# A nanobody against 5-nitrosalicylic acid 1,2-dioxygenase

The starting design is a 117-residue nanobody modelled against loops of a bacterial enzyme, 5-nitrosalicylic acid 1,2-dioxygenase. Nothing here is measured: every structure and outcome is computed.

Target sequence: MMEQPVYSAQAMEAARKDEAWGSLRWLASGRIGNAEGLTLGRVLIRKGAENPRHCHPNCEELLYLMRGRLEHTLGDETYTLEAGDTLRIPKGVFHNARSTGDEDADMIVAYDSADRQFVLEQP

Starting design: EVQLVESGGGLVQPGRSLTLSCAASGFTVSKHITGWYRQAPGKQRELVAAIAGRVTIYADSVKGRFTISRDNAKNSIYLQMNSLRPEDTALYYCAADLDDGPEDIYWGQGTQVTVSS

The predicted pose of the binder on its target:
């Protein structure tokens, strides 16, 4: 059991990871030390940008889009997400998202592993 | 310090089989995501197969024909390639992700596989 169950917003922001396409805010994971079976994150994809195509060999992902619009690939299919939509990404399925709305896309992502793994299709 | 050395490439006829080997040093293969990528002339390097713990991932184009495996005692990974086709012709790279993020993939020198009549 964790000594302190609250992970502060200040600590999270200090650990924010910036990418060319947006940013990653990990809220809970085994690496942070506040989860044993889950990973929770907040992802921003800048207007007009996209993240690289990848898969998670060890976990399923749920994506809840809070703001913006996505064209999200899933295997050979592409889905449009509007704010309020939820997407399930199965274990091992290659996917990525392009932010296609008139503002940055802002989403919550959850994984059923505390040690989320990541494999790029084209590094 | 970290090294990945591929072997087993060559020229083979369509429909034949080939096994690629990758000997790793400087890290423990069983503790990291490892795998095989390939690059055909004029194309981007692409994933062929990866192994992470007990989980294996394959590109759709090779599913059912290629098998990745790992030998922890030899600190090595392998790619068994069956039913080879001309489109499998490429330079094949062994790769390791040492948990430093996507920008820190370690690569071997590559081994050429050519499938031609």
């Amino acid at each position: 059991m964790m000594e302190q169950p609250v992970y502060s917003a200040q600590a999270m922001e200090a650990a924010r990871k910036d990418e060319a396409w947006g940013s990653l805010r990990w809220l809970a994971s085994g690496r942070i030390g506040n989860a044993e079976g889950l990973t929770l994150g907040r992802v921003l994809i800048r207007k007009g940008a996209e993240n690289p195509r990848h898969c998670h060999p060890n976990c399923e992902e749920l994506l809840y889009l809070m703001r913006g619009r996505l064209e999200h690939t899933l295997g050979d299919e592409t889905y449009t997400l509007e704010a309020g939509d939820t997407l399930r990404i199965p274990k091992g399925v290659f996917h990525n998202a392009r932010s296609t709305g008139d503002e940055d896309a802002d989403m919550i992502v959850a994984y059923d592993s505390a040690d989320r793994q990541f494999v790029l299709e084209q590094p | 310090e970290v090294q990945l050395v591929e072997s087993g490439g060559g020229l083979v006829q369509p429909g034949r089989s080939l096994t690629l080997s990758c000997a790793a040093s400087g890290f423990t293969v069983s503790k990291h995501i490892t795998g095989w990528y390939r690059q055909a002339p004029g194309k981007q390097r692409e994933l062929v197969a990866a192994i992470a713990g007990r989980v294996t991932i394959y590109a759709d184009s090779v599913k059912g024909r290629f098998t990745i495996s790992r030998d922890n005692a030899k600190n090595s990974i392998y790619l068994q390639m069956n039913s080879l086709r001309p489109e499998d012709t490429a330079l094949y790279y062994c790769a390791a992700d040492l948990d430093d993020g996507p920008e820190d993939i370690y690569w071997g020198q590559g081994t050429q596989v050519t499938v031609s009549s």

Numbering is sequential along each chain and follows no antibody scheme. The binder's framework lies along the target's C-terminal stretch. Binder Tyr37 hydrogen-bonds to the backbone of target Leu120, Leu47 pairs its backbone with target Glu121, and Trp107 rests on target Pro123. Among the binding loops, CDR1 meets target Gln117 and Val119, CDR2 covers target Pro57 and Phe94, and CDR3 reaches target Phe118 and Leu120.

Each variant makes one substitution in the current lead, initially the starting design, and replaces it only if predicted to bind better.

## CDR2 and CDR1

In the isoleucine 57 to leucine variant, predicted binding is weaker than in the current lead. The isoleucine sits against target Cys55, Pro57 and Phe94, whereas with leucine the binder cannot be placed reliably. Isoleucine's branching may suit this patch, but there are no trustworthy new contacts to compare.

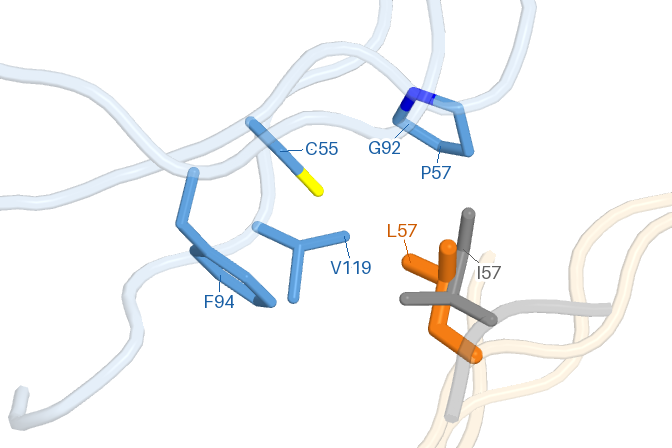
Isoleucine 57 (gray) to leucine (orange), with target residues including Cys55, Pro57 and Phe94 in blue. Throughout, dashed lines are the polar contacts of just the one model drawn; the text goes by what most predictions agree on, which may be fewer bonds.

The isoleucine 33 to valine variant is predicted to bind far better, and becomes the current lead. Isoleucine touches target Gln117 and Val119, while valine, a carbon shorter, keeps only Gln117. A lost contact hardly explains so large a gain, though the smaller side chain may relieve crowding.

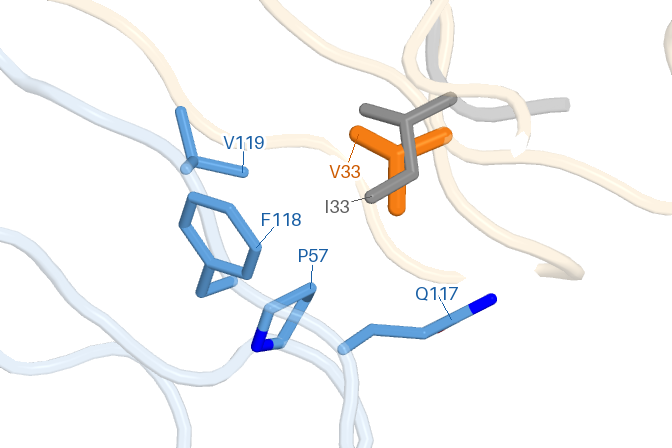
Isoleucine 33 to valine, with target Pro57, Gln117, Phe118 and Val119.

## CDR3 and its base

Changing aspartate 100 to glutamate brings no real change in computed affinity. Aspartate only grazes target Lys17 and Arg31, and glutamate, despite its longer reach, finds no lasting partner.

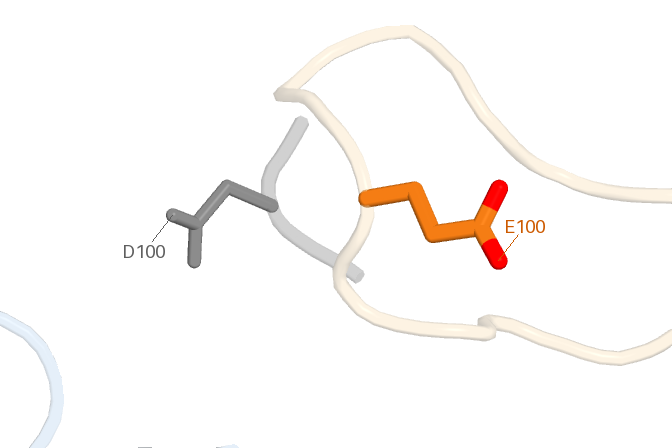
Aspartate 100 to glutamate, with the old binder laid onto the new pose and no target residue near enough to draw.

With aspartate 97 changed to valine, modelled binding is stronger, and the substitution is carried forward. Aspartate scarcely reaches target Phe118, but valine packs against it, and binder Ile105 gains contact with target Leu120. An aromatic neighbour probably favors an uncharged side chain over a carboxylate, which is costly to withdraw from water.

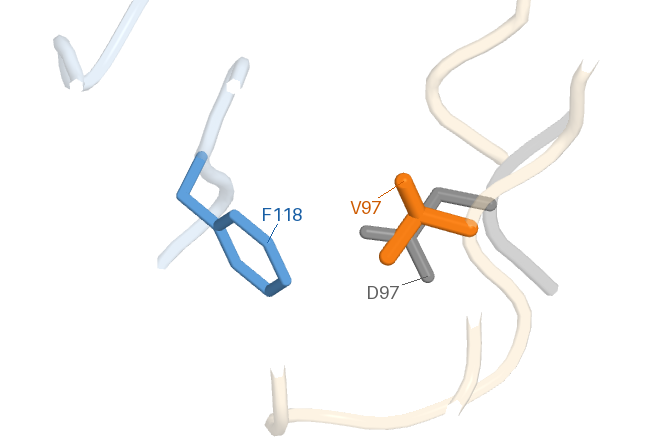
Aspartate 97 to valine, beside target Phe118.

The valine 97 to leucine variant is expected to bind worse, so valine stays. Both side chains lie against target Phe118, and the contacts do not distinguish them. Leucine may be too bulky for the space.

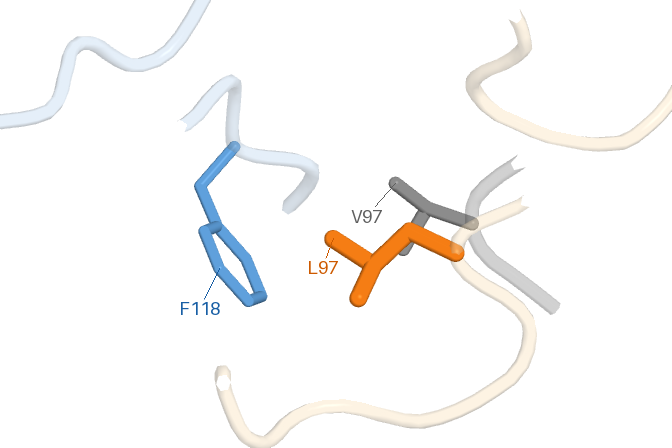
Valine 97 to leucine, beside target Phe118.

Changing isoleucine 105 to leucine leaves predicted affinity about level. Either isomer makes hydrophobic contact with target Leu120, which suggests that branching matters little here. Isoleucine is retained.

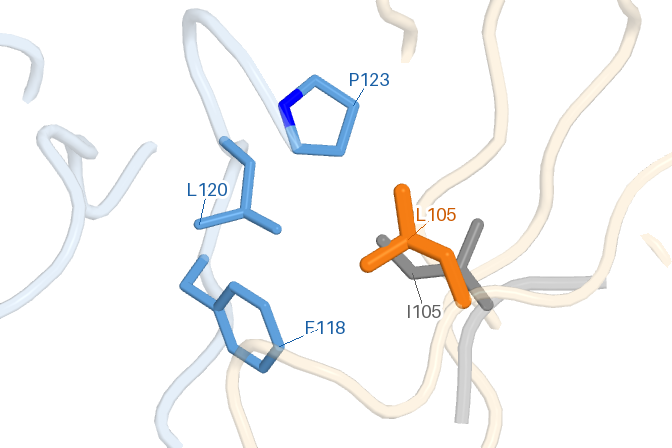
Isoleucine 105 to leucine, with target Phe118, Leu120 and Pro123.

## CDR2 beside target Pro57

In the alanine 52 to serine variant, computed binding is about as strong as in the current lead. Serine preserves the contact with target Pro57 and adds a hydrogen bond to target Gln117. That bond may merely repay the ones both groups give up with water.

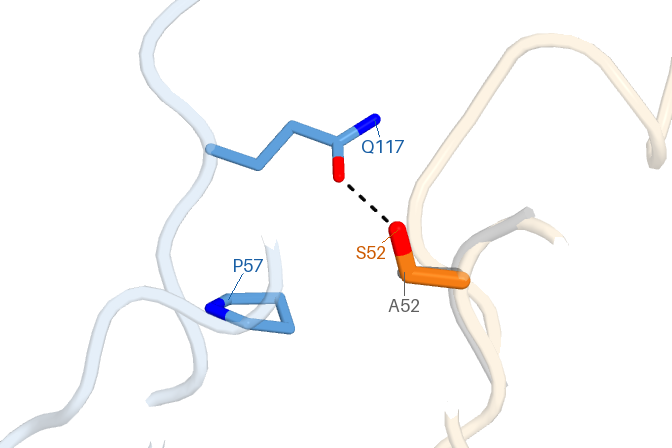
Alanine 52 to serine, with target Pro57 and Gln117.

## Along the CDR3 loop

The aspartate 99 to serine variant is predicted to bind about equally well. A salt bridge with target Arg31 gives way to glancing contact with Arg31 and Phe118. The bridge apparently contributes little overall, or serine offsets its loss.

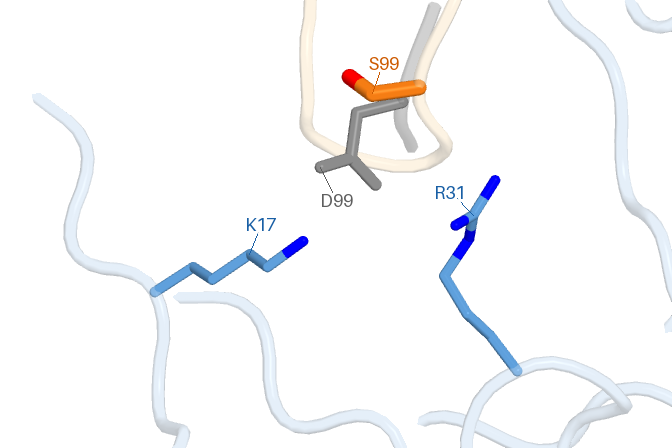
Aspartate 99 to serine, with target Lys17 and Arg31.

Changing glycine 101 to phenylalanine yields no clear shift in modelled affinity. Glycine only skims target Lys17 and Phe118. The ring spreads over target Lys17, Leu24 and Trp26, and binder Pro102 settles against target Leu120. The added packing may be cancelled by a cost in loop shape, and glycine stays.

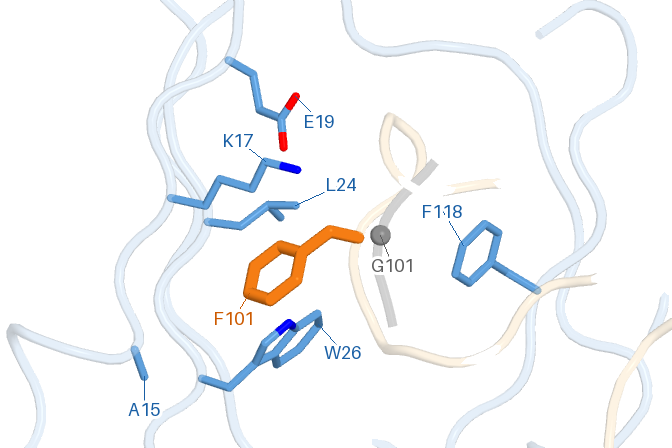
Glycine 101 to phenylalanine, with target residues including Lys17, Leu24, Trp26 and Phe118.

In the aspartate 99 to glycine variant, predicted binding is stronger, making this the current lead. The salt bridge with target Arg31 disappears, leaving faint contact with Arg31 and Phe118. Meanwhile, binder Pro102 gains packing on target Leu120, and binder Ile105 on target Phe118. Serine also removes the charge but gives no gain, so the likelier cause is glycine's backbone freedom, which could help its neighbours fit.

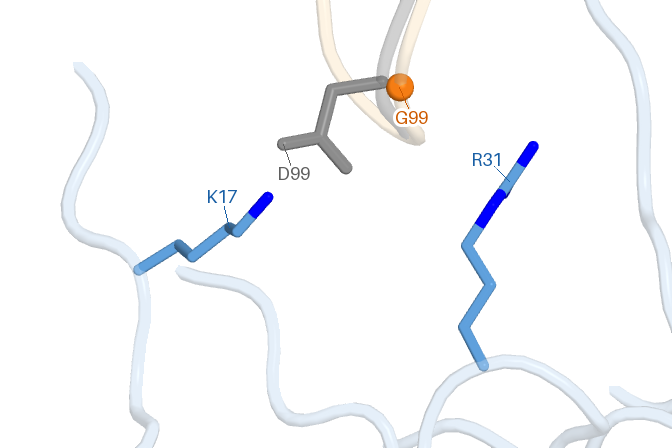
Aspartate 99 to glycine, with target Lys17 and Arg31.

The proline 102 to lysine variant is expected to bind much as the current lead does. Both residues rest on target Leu120, with lysine's hydrocarbon stem plausibly standing in for the proline ring.

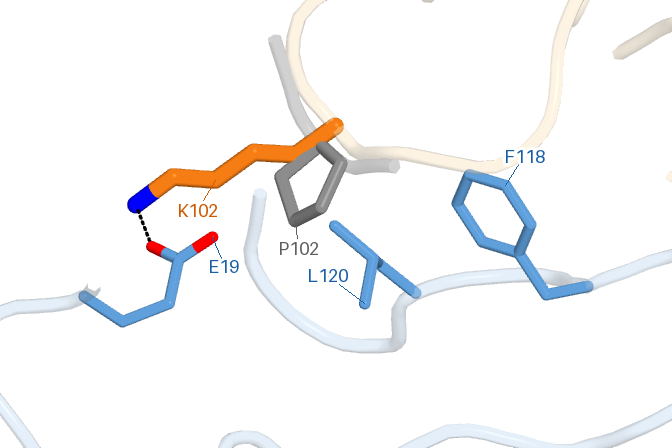
Proline 102 to lysine, with target Glu19, Phe118 and Leu120.

Changing glycine 99 to alanine brings a loss in computed affinity, so glycine is kept. Both only brush target Arg31 and Phe118, and the differences lie elsewhere. Binder Ile105 loses its packing on Phe118, and binder Asp100 loses a salt bridge with target Lys17 while binder Asp104 gains one. Even a methyl group seems to rearrange the loop, consistent with a backbone role for glycine.

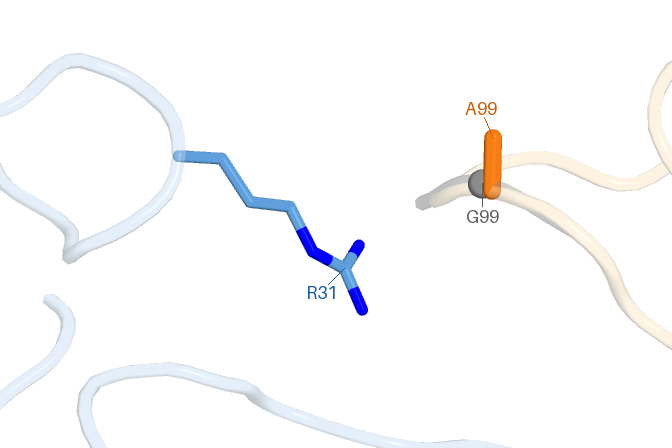
Glycine 99 to alanine, beside target Arg31.

With proline 102 changed to alanine, modelled binding is about as strong as before. Packing on target Leu120 fades to a light touch on Leu120 and Phe118, suggesting that this side chain carries little of the interface.

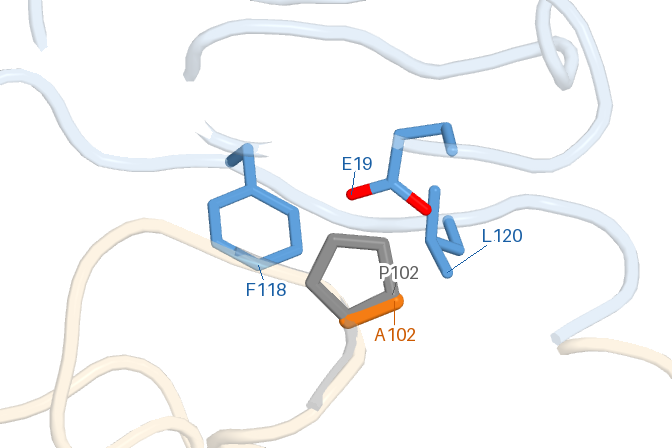
Proline 102 to alanine, with target Glu19, Phe118 and Leu120.

The valine 97 to asparagine variant is predicted to bind about equally, and valine remains. Asparagine keeps the packing on target Phe118 and adds a hydrogen bond to its backbone. Since aspartate and leucine both fare worse than valine, the position appears to need a compact, uncharged residue, which can be polar.

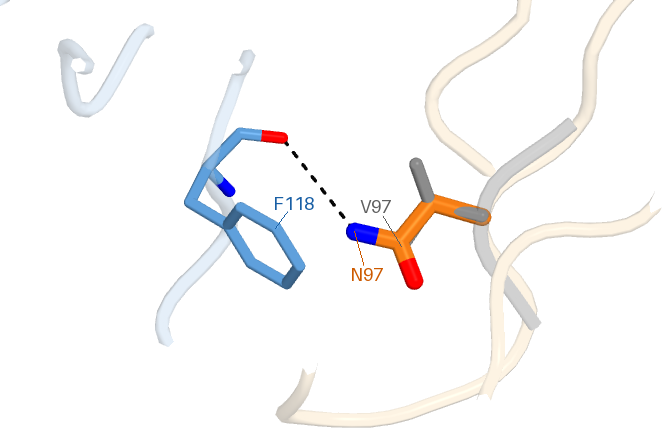
Valine 97 to asparagine, beside target Phe118.

Changing glycine 101 to serine leaves expected affinity essentially unchanged. Where glycine makes marginal contact with target Lys17 and Phe118, serine hydrogen-bonds to Lys17. However, binder Asp100 loses its backbone hydrogen bond to target Arg116, and the effects may cancel.

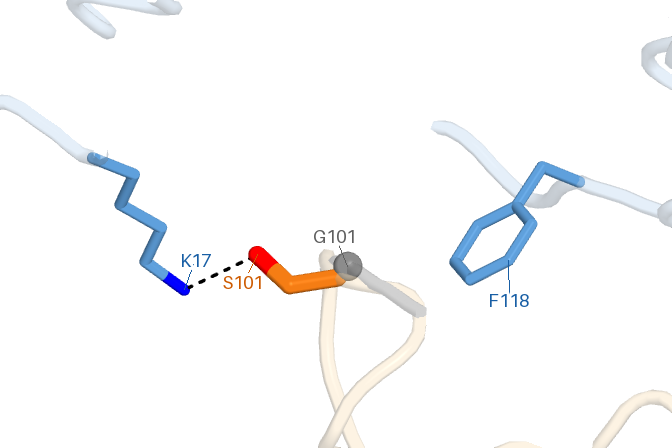
Glycine 101 to serine, with target Lys17 and Phe118.

When aspartate 100 to glutamate is tried again, now alongside binder Val97 and Gly99, predicted binding roughly matches the current lead. Aspartate here has a salt bridge with target Lys17, packing on target Arg31 and a backbone hydrogen bond to target Arg116. Glutamate keeps them all and adds a hydrogen bond to target Trp26, perhaps at the cost of ordering a longer side chain.

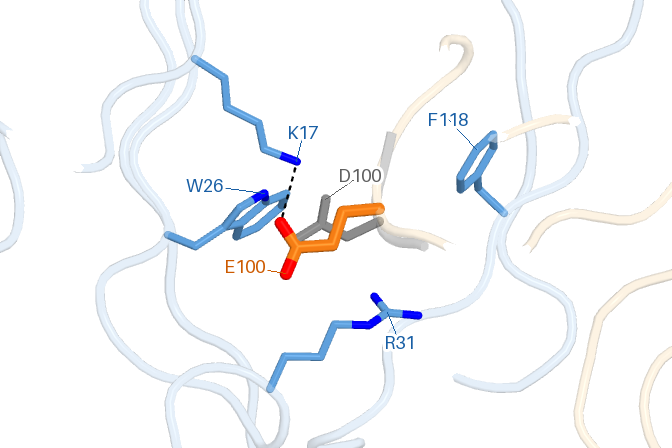
Aspartate 100 to glutamate, with target Lys17, Trp26, Arg31 and Phe118.

The proline 102 to valine variant is computed to bind about equally well. Valine takes over proline's contact with target Leu120, and binder Asp104 gains a salt bridge with target Lys17, to no evident benefit. Proline stays.

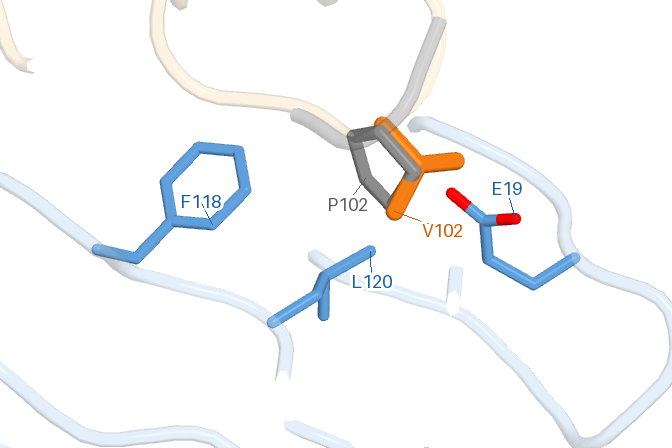
Proline 102 to valine, with target Glu19, Phe118 and Leu120.

## The whole interface

The best design combines isoleucine 33 to valine, aspartate 97 to valine and aspartate 99 to glycine. It is predicted to bind far better than the starting design, and its interface is modelled with confidence.

Final design: EVQLVESGGGLVQPGRSLTLSCAASGFTVSKHVTGWYRQAPGKQRELVAAIAGRVTIYADSVKGRFTISRDNAKNSIYLQMNSLRPEDTALYYCAAVLGDGPEDIYWGQGTQVTVSS

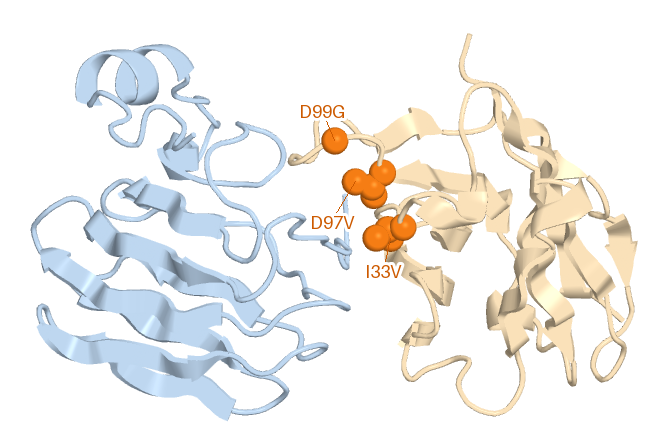
The final complex, with the target pale blue, the binder pale orange and side chains that differ from the start as orange spheres.

The predictions favor a close, largely nonpolar fit along target Gln117 to Pro123. Binder Tyr37, Leu47, Ala50 and Trp107 line this stretch, though no variant tests them. The preferred binder residues are valine at 33 against target Gln117, a compact neutral residue such as valine or asparagine at 97 against target Phe118, and glycine at 99. Isoleucine is favored at 57 beside target Phe94, while either isoleucine or leucine serves at 105 against target Leu120.

They argue against leucine at binder position 57, the longer isoleucine at 33, aspartate or leucine at 97, and even a small side chain at 99. Positions 52 and 100 to 102 tolerate the substitutions tried, but extra hydrogen bonds or aromatic packing there bring no predicted gain.